User: The target is UPF0102 protein K1W68_11770 from Acetobacteraceae: MTSPVPPSSPGWRRRAVGRRSHHKGLEAERKVMDHLRAEGWTILAHRARTAWGEIDIVAIRDGLLVFTEVKARASIMQAGDAISPRTMQRLMNAAQGLCMLNAGWAYDGMRFDVVVVLPDGHMHRIEDAFRME

The starting design is a 79-residue minibinder: SEEIRKILEKMWEEHKGEPDKGKLKEKWKELFKGKEGREILNKVVWFILLNPKYAKMYRDDKEFRDFAQLLLAVLFENA

Backbone model:
């Protein structure tokens, strides 16, 4: 694992029972991948790591290469901060590295998406969430 | 854009003409330092990845791959 330790702080253990909160876990990512596969996408990578960052899901369909960040949130209202300049820059840096490491990925278009996954499993897809310029 | 394409093509010709790639890397690190230089180089790297002709060259031509990977190395080391 090349990601920094999540800021799950022991100092906020205010209950003896594990905290139910938003989380970005394998479960949310697997649900998104299942939906993408059902829609005809080919999953090229899951948790693809580079020296410059990690991409949750890389998928391709009809020549369109899509880099997807998965965010687990309690509500759609909490999704507003899912797209920050810092997150965008990290994802774009990682995508550059991944494309350079995977010369065999034959695409004719590229897009960055964010998928917000709610506790009931409902998904909100924000297509083209990041722009190159 | 046409300006970015011209920069890319000039740098590609420089790469083909310079056997000492370390010397070229240091030249480009100096040339593209600073915020504006990094922005230009970042646009060149994305142009390679998004333009069908150059994305295909990246897949098919080892020397062009080496060139593009050198651009990426300069970009990240100047960050």

Where do they meet?

Expert: The structures and binding outcomes here are all computer predictions, not measurements. Binder helices 3, 4 and 5 cover a target helix bearing Met92, Gln96, Cys99 and Met100. The site extends to the target's strand residue Met110 and loop residues including Trp52, Ala103, Tyr107 and Met132.

User: What happens with W46N and F76I in the binder?

Expert: This variant ranks far worse than the start. Binder Trp46 originally lies against target Met92, Gln96, Met110, Phe112 and Met132, while Phe76 meets target Trp52. The variant has no reliable pose, plausibly because small, polar asparagine cannot cover that largely hydrophobic patch, though F76I may contribute.

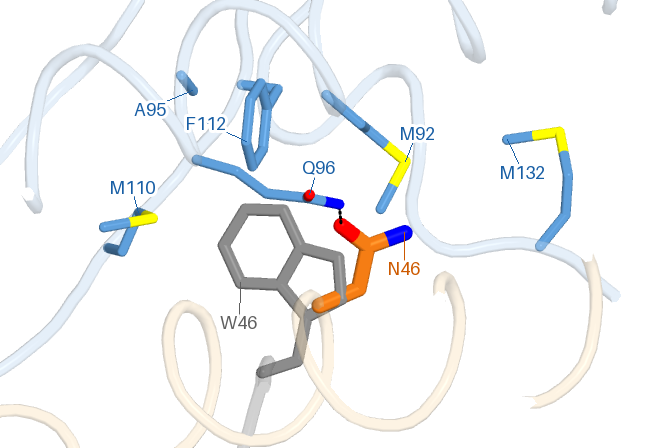
W46N near target Met92, Met110 and Phe112, with the old side chain gray, the new one orange and target residues blue. Here and below, any dashes link polar atoms that lie close in one sampled model; only those that persist from model to model count as bonds in the text.

User: What about W46L, L49Q and L72Y?

Expert: The predicted effect is strongly negative. Binder Leu49 and Leu72 both rest on target Gln96 and Met100 in the start. Changing them while shrinking Trp46 probably disrupts nonpolar packing, and the binder's placement becomes uncertain.

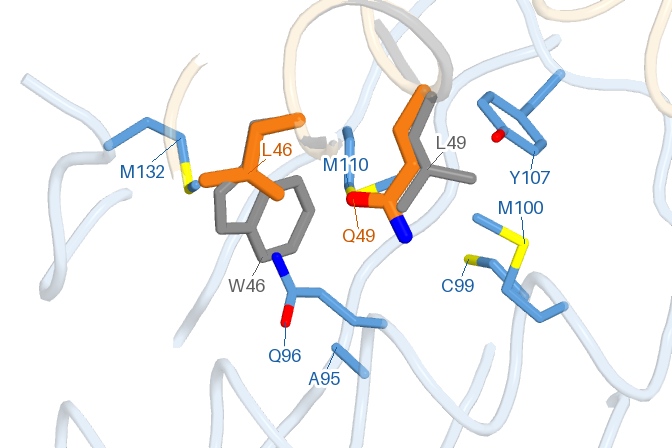
L49Q and W46L, overlaid on the earlier pose, near target Gln96, Met100 and Met110.

User: And K43R with L49E?

Expert: The pair ranks far worse than the start, with no dependable pose. Arginine could in principle keep Lys43's salt bridge to target Glu133. The likelier problem is glutamate's charge where leucine sits against target Cys99 and Met100.

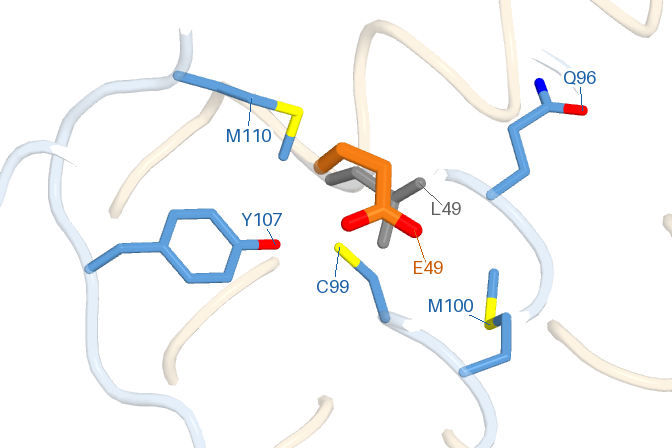
L49E, overlaid on the earlier pose, near target Cys99, Met100 and Tyr107.

User: How do R59K and L75F fare?

Expert: They are predicted to be highly damaging. In the start, binder Arg59 touches target Ala106, and Leu75 only grazes target Gln96. These modest contacts do not explain why the variant cannot be placed reliably.

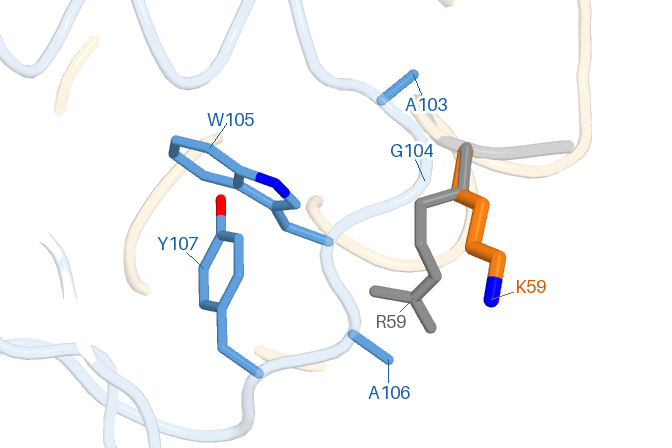
R59K near target Ala103, Ala106 and Tyr107.

User: What do L50F and F76V do?

Expert: They are predicted to destabilize the complex greatly. Binder Leu50 normally fits against target Met110 and Met132. Phenylalanine may crowd that spot, and valine may cover less of target Trp52, but no trustworthy pose supports either idea.

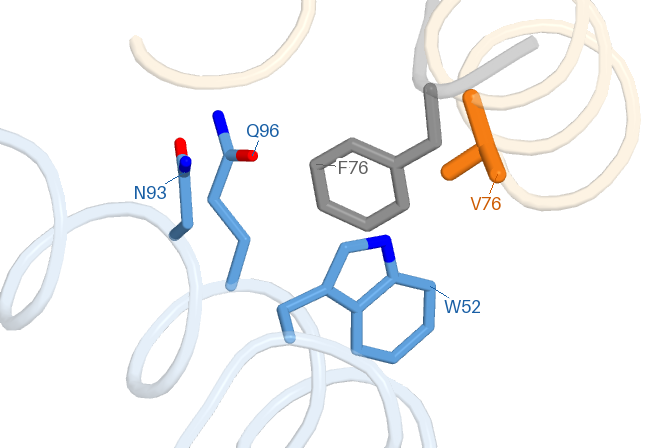
F76V near target Trp52, Asn93 and Gln96.

User: How about N42Q and K43Y?

Expert: This variant ranks worse, so the start remains the best design so far. Binder Asn42 originally hydrogen-bonds to target Gln96, and Lys43 pairs with target Glu133. Both polar links may suffer, although the new arrangement is uncertain.

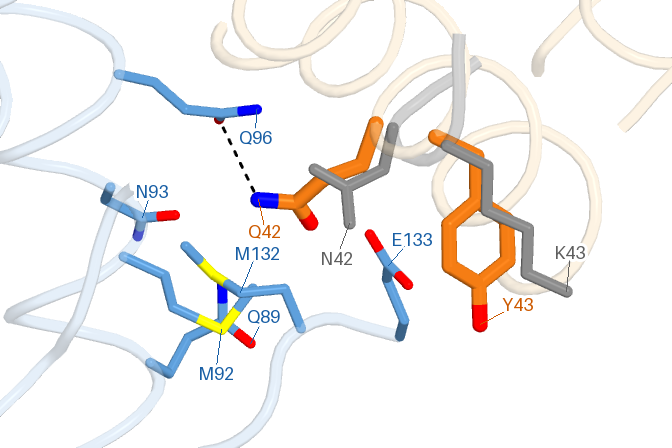
N42Q and K43Y near target Gln96 and Glu133.

User: What follows from K43G and Y58F?

Expert: The variant ranks far better and becomes the best design so far. Glycine gives up the salt bridge. Phe58 loses tyrosine's hydrogen bond to the target's Met100 backbone but still lies against Met100 and Ala103. Binder Gln69 gains contact with target Met100, and Leu72 with target Trp52. The helices may settle more snugly, though neither mutation can be credited alone.

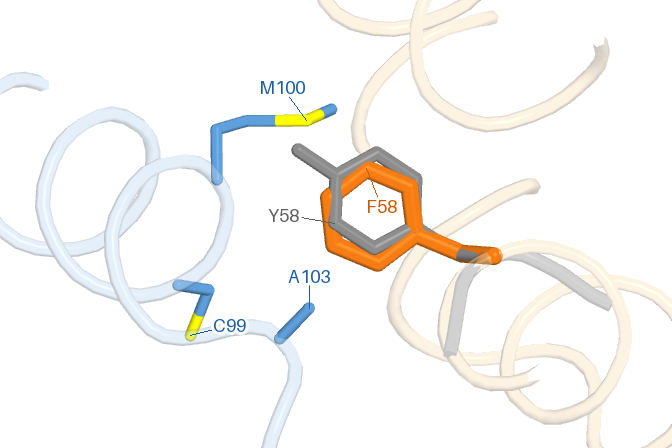
Y58F near target Cys99, Met100 and Ala103.

User: On that design, what about P19K, R65A and F76R?

Expert: The predicted effect is negative. Binder position 19 has no lasting target contact either way, and Ala65 loses a faint touch on target Ala103. Arg76 keeps phenylalanine's contact with target Trp52 but not Asn93, while binder Gln69 leaves target Met100. This thinner packing may explain the drop.

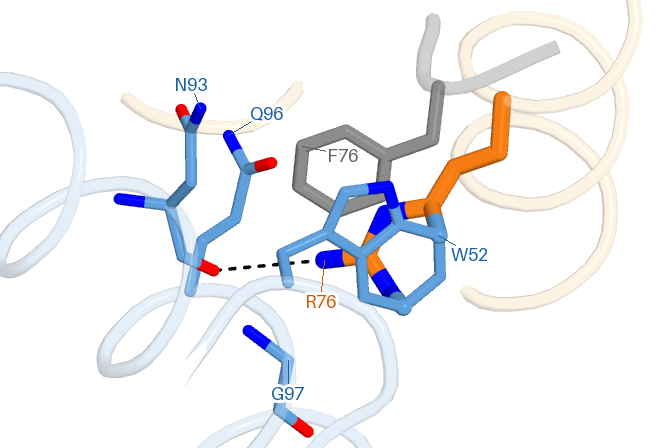
F76R near target Trp52, Asn93 and Gln96.

User: And F58L, A68I and L72W?

Expert: Together they rank worse. Binder Ile68 stays on target Met100, and Trp72 trades target Gln96 for Gly97. Leu58 loses target Met100, as does Gln69, and only brushes target Ala103. Those losses may outweigh a new contact between binder Ala55 and target Tyr107.

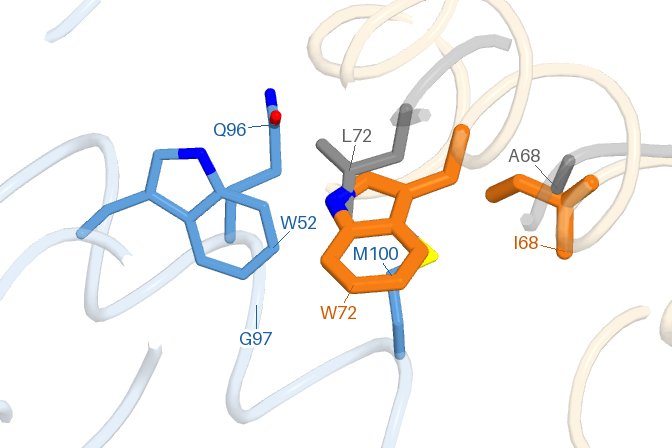
L72W and A68I near target Trp52, Gly97 and Met100.

User: What if F76R comes with A79Q?

Expert: That is predicted to be advantageous, and both mutations carry forward. Binder Arg76 keeps the packing against target Trp52 and Asn93 and adds hydrogen bonds to Gln96 and the Asn93 backbone. Binder Gln79 makes no steady contact, and Gln69 loses target Met100. The new bonds plausibly help, since the earlier Arg76 variant lacks them and ranks worse.

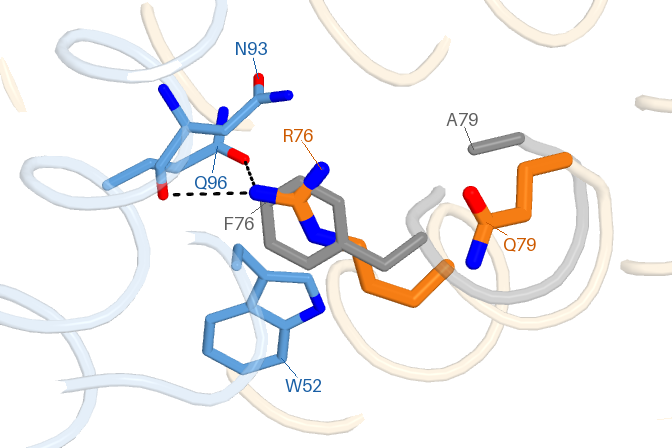
F76R and A79Q, with target Trp52, Asn93 and Gln96.

User: How do W46M, L50W and R76M compare with that?

Expert: They rank far worse, leaving no convincing pose. Methionine cannot reproduce Arg76's hydrogen bonds. Losing the ring at binder position 46 while enlarging position 50 may also spoil the fit over target Met110 and Met132.

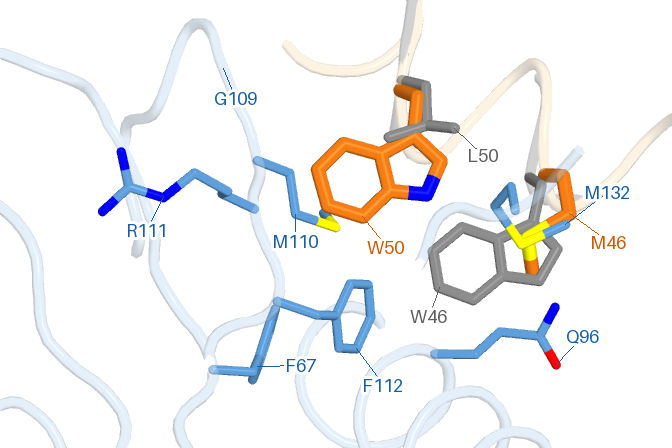
W46M and L50W, overlaid on the earlier pose, near target Met110, Phe112 and Met132.

User: What about V45D and R65W?

Expert: The pair is predicted to be severely damaging. Binder Val45 ordinarily sits against target Gln96, while Arg65 skims target Ala103. Burying aspartate's charge could be costly, but the pose is unresolved and the tryptophan may matter too.

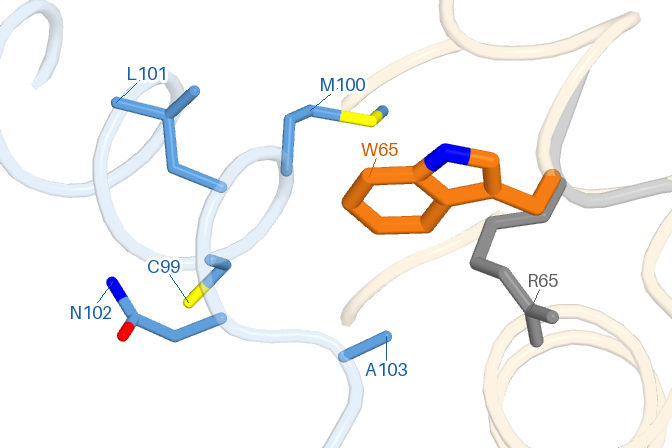
R65W, overlaid on the earlier pose, near target Met100 and Ala103.

User: And A55L with R65K?

Expert: The predicted effect is large and negative. Binder position 55 still meets target Tyr107, and position 65 still grazes target Ala103, so the contacts offer no explanation.

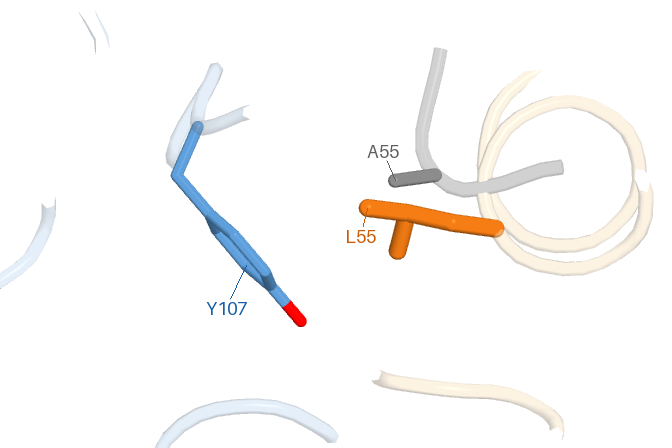
A55L beside target Tyr107.

User: What comes of G34T, G43K and L72H?

Expert: They are predicted to stabilize the complex, making this the best design so far. Neither binder Thr34 nor the restored Lys43 holds a target contact. His72 touches target Trp52, Gln96 and Met100, whereas leucine in the preceding best reaches only the latter two. A compact polar ring may suit this mixed surface, though its effect is not isolated. Binder Phe58 also gains target Cys99, and Arg76 shifts its bond from the backbone of target Asn93 to the side chain.

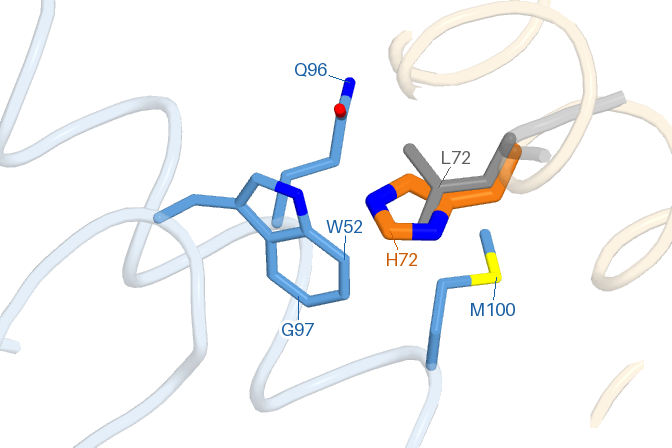
L72H near target Trp52, Gln96 and Met100.

User: From there, what do A55W and F58W do?

Expert: They rank far worse. Binder Trp55 reaches target Asp108 as well as Tyr107, while Trp58 keeps target Met100 and Ala103 but loses Cys99. Two bulky rings may keep helix 4 from seating well.

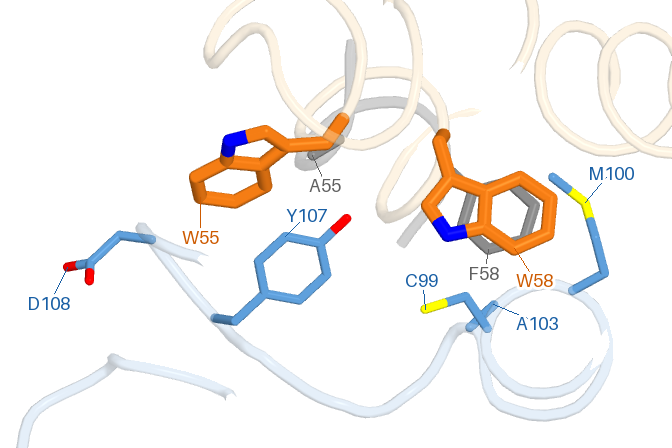
F58W and A55W near target Cys99, Met100, Tyr107 and Asp108.

User: How about F58L, Q69M and H72R?

Expert: These are predicted to destabilize the complex sharply. Binder Leu58 loses target Cys99 and Ala103, and Met69 swaps a hydrogen bond to the target's Met100 backbone for packing. Arg72 leaves target Met100 and bonds to Gln96 and the Asn93 backbone, while binder Arg76 loses its bond to target Gln96. The arginines may be competing.

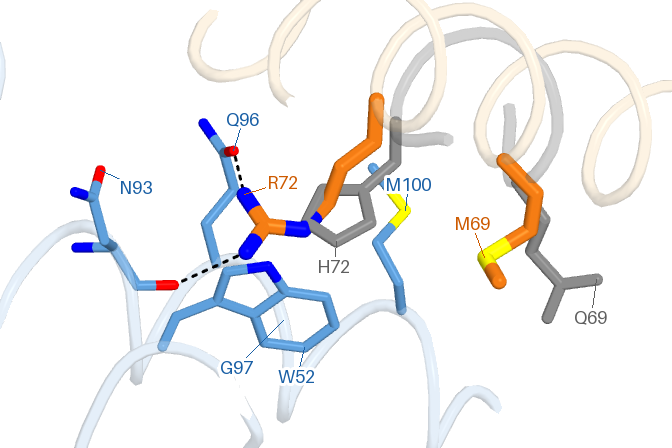
H72R and Q69M near target Asn93, Gln96 and Met100.

User: And F58Y with R76V?

Expert: The pair is predicted to be tolerated, ranking about the same, and is not carried forward. Binder Tyr58 regains its bond to the target's Met100 backbone but loses Cys99. Val76 retains only target Trp52. The mutations may offset each other, or each may matter little.

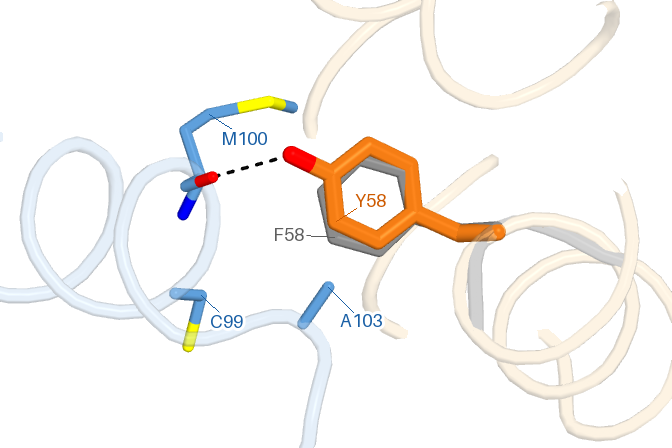
F58Y near target Cys99, Met100 and Ala103.

User: What about A55I and H72F?

Expert: This variant ranks worse. Binder Ile55 stays on target Tyr107, and Phe72 keeps histidine's partners while adding target Gly97. The contacts do not explain the drop, though every variant enlarging Ala55 ranks lower, suggesting limited room.

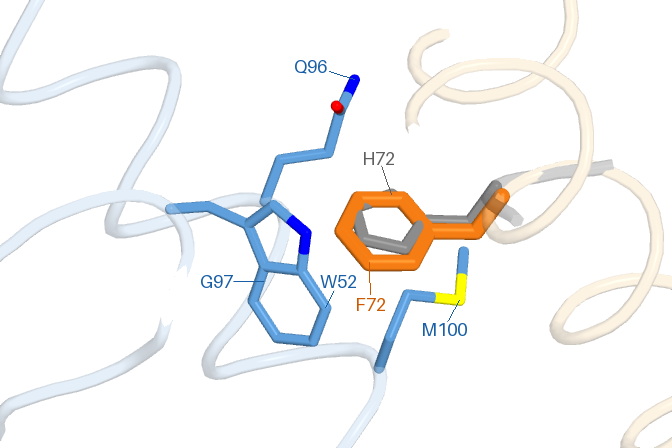
H72F near target Trp52, Gln96, Gly97 and Met100.

User: What happens with L49D and F58K?

Expert: The predicted effect is strongly negative, and the binder adopts a different pose. Both positions leave target Cys99 and Met100: Asp49 moves to target Gly109 and Met110, and Lys58 bonds to the target's Asp108 backbone. The original hydrophobic patch probably accommodates charges poorly.

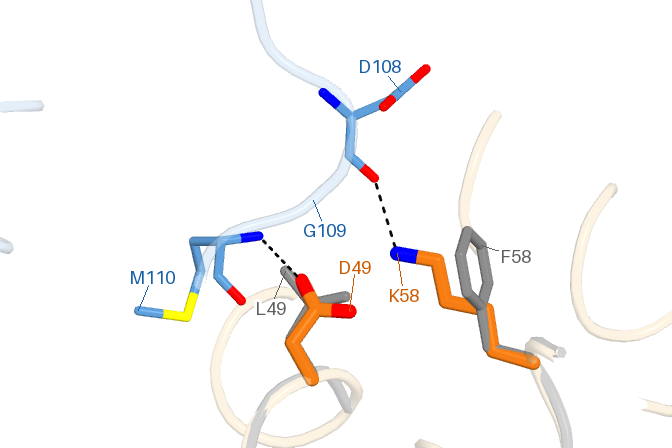
L49D and F58K near target Asp108, Gly109 and Met110, with the old binder overlaid on the new pose.

User: Which design is best overall?

Expert: The one carrying G34T, Y58F, L72H, F76R and A79Q, with Lys43 restored. It ranks far better than the start, and its interface is confidently predicted.

Its sequence is: SEEIRKILEKMWEEHKGEPDKGKLKEKWKELFKTKEGREILNKVVWFILLNPKYAKMFRDDKEFRDFAQLLHAVLRENQ

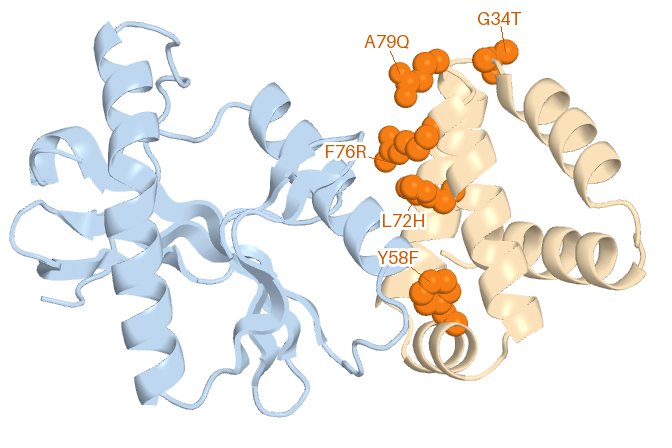
The final complex, with the target pale blue, the binder pale orange and side chains that differ from the start as orange spheres.

User: What does this target want from a binder?

Expert: The predictions favor a hydrophobic core with polar edges, although mutations come in groups, so individual preferences are inferences. On binder helix 3, they favor tryptophan at 46 and leucine at 50 over target Met110 and Met132, and leucine at 49 against target Cys99 and Met100. Binder Val45 and Asn42 give target Gln96 nonpolar contact and a hydrogen bond.

On helix 4, they favor a small alanine at 55 beside target Tyr107, and phenylalanine, or possibly tyrosine, at 58 over target Met100 and Ala103. On helix 5, Ala68 and Gln69 engage target Met100, while His72 and Arg76 meet the target's Trp52 and Gln96. Arginine at 76 appears useful when it forms hydrogen bonds, though valine is tolerated alongside Tyr58.

The predictions disfavor variants with charges at binder positions 45, 49 or 58, smaller residues at 46, leucine or tryptophan at 58, or extra bulk at 50 or 55. Fit seems to matter more than reach, since larger side chains can touch more of the target in a design that ranks worse.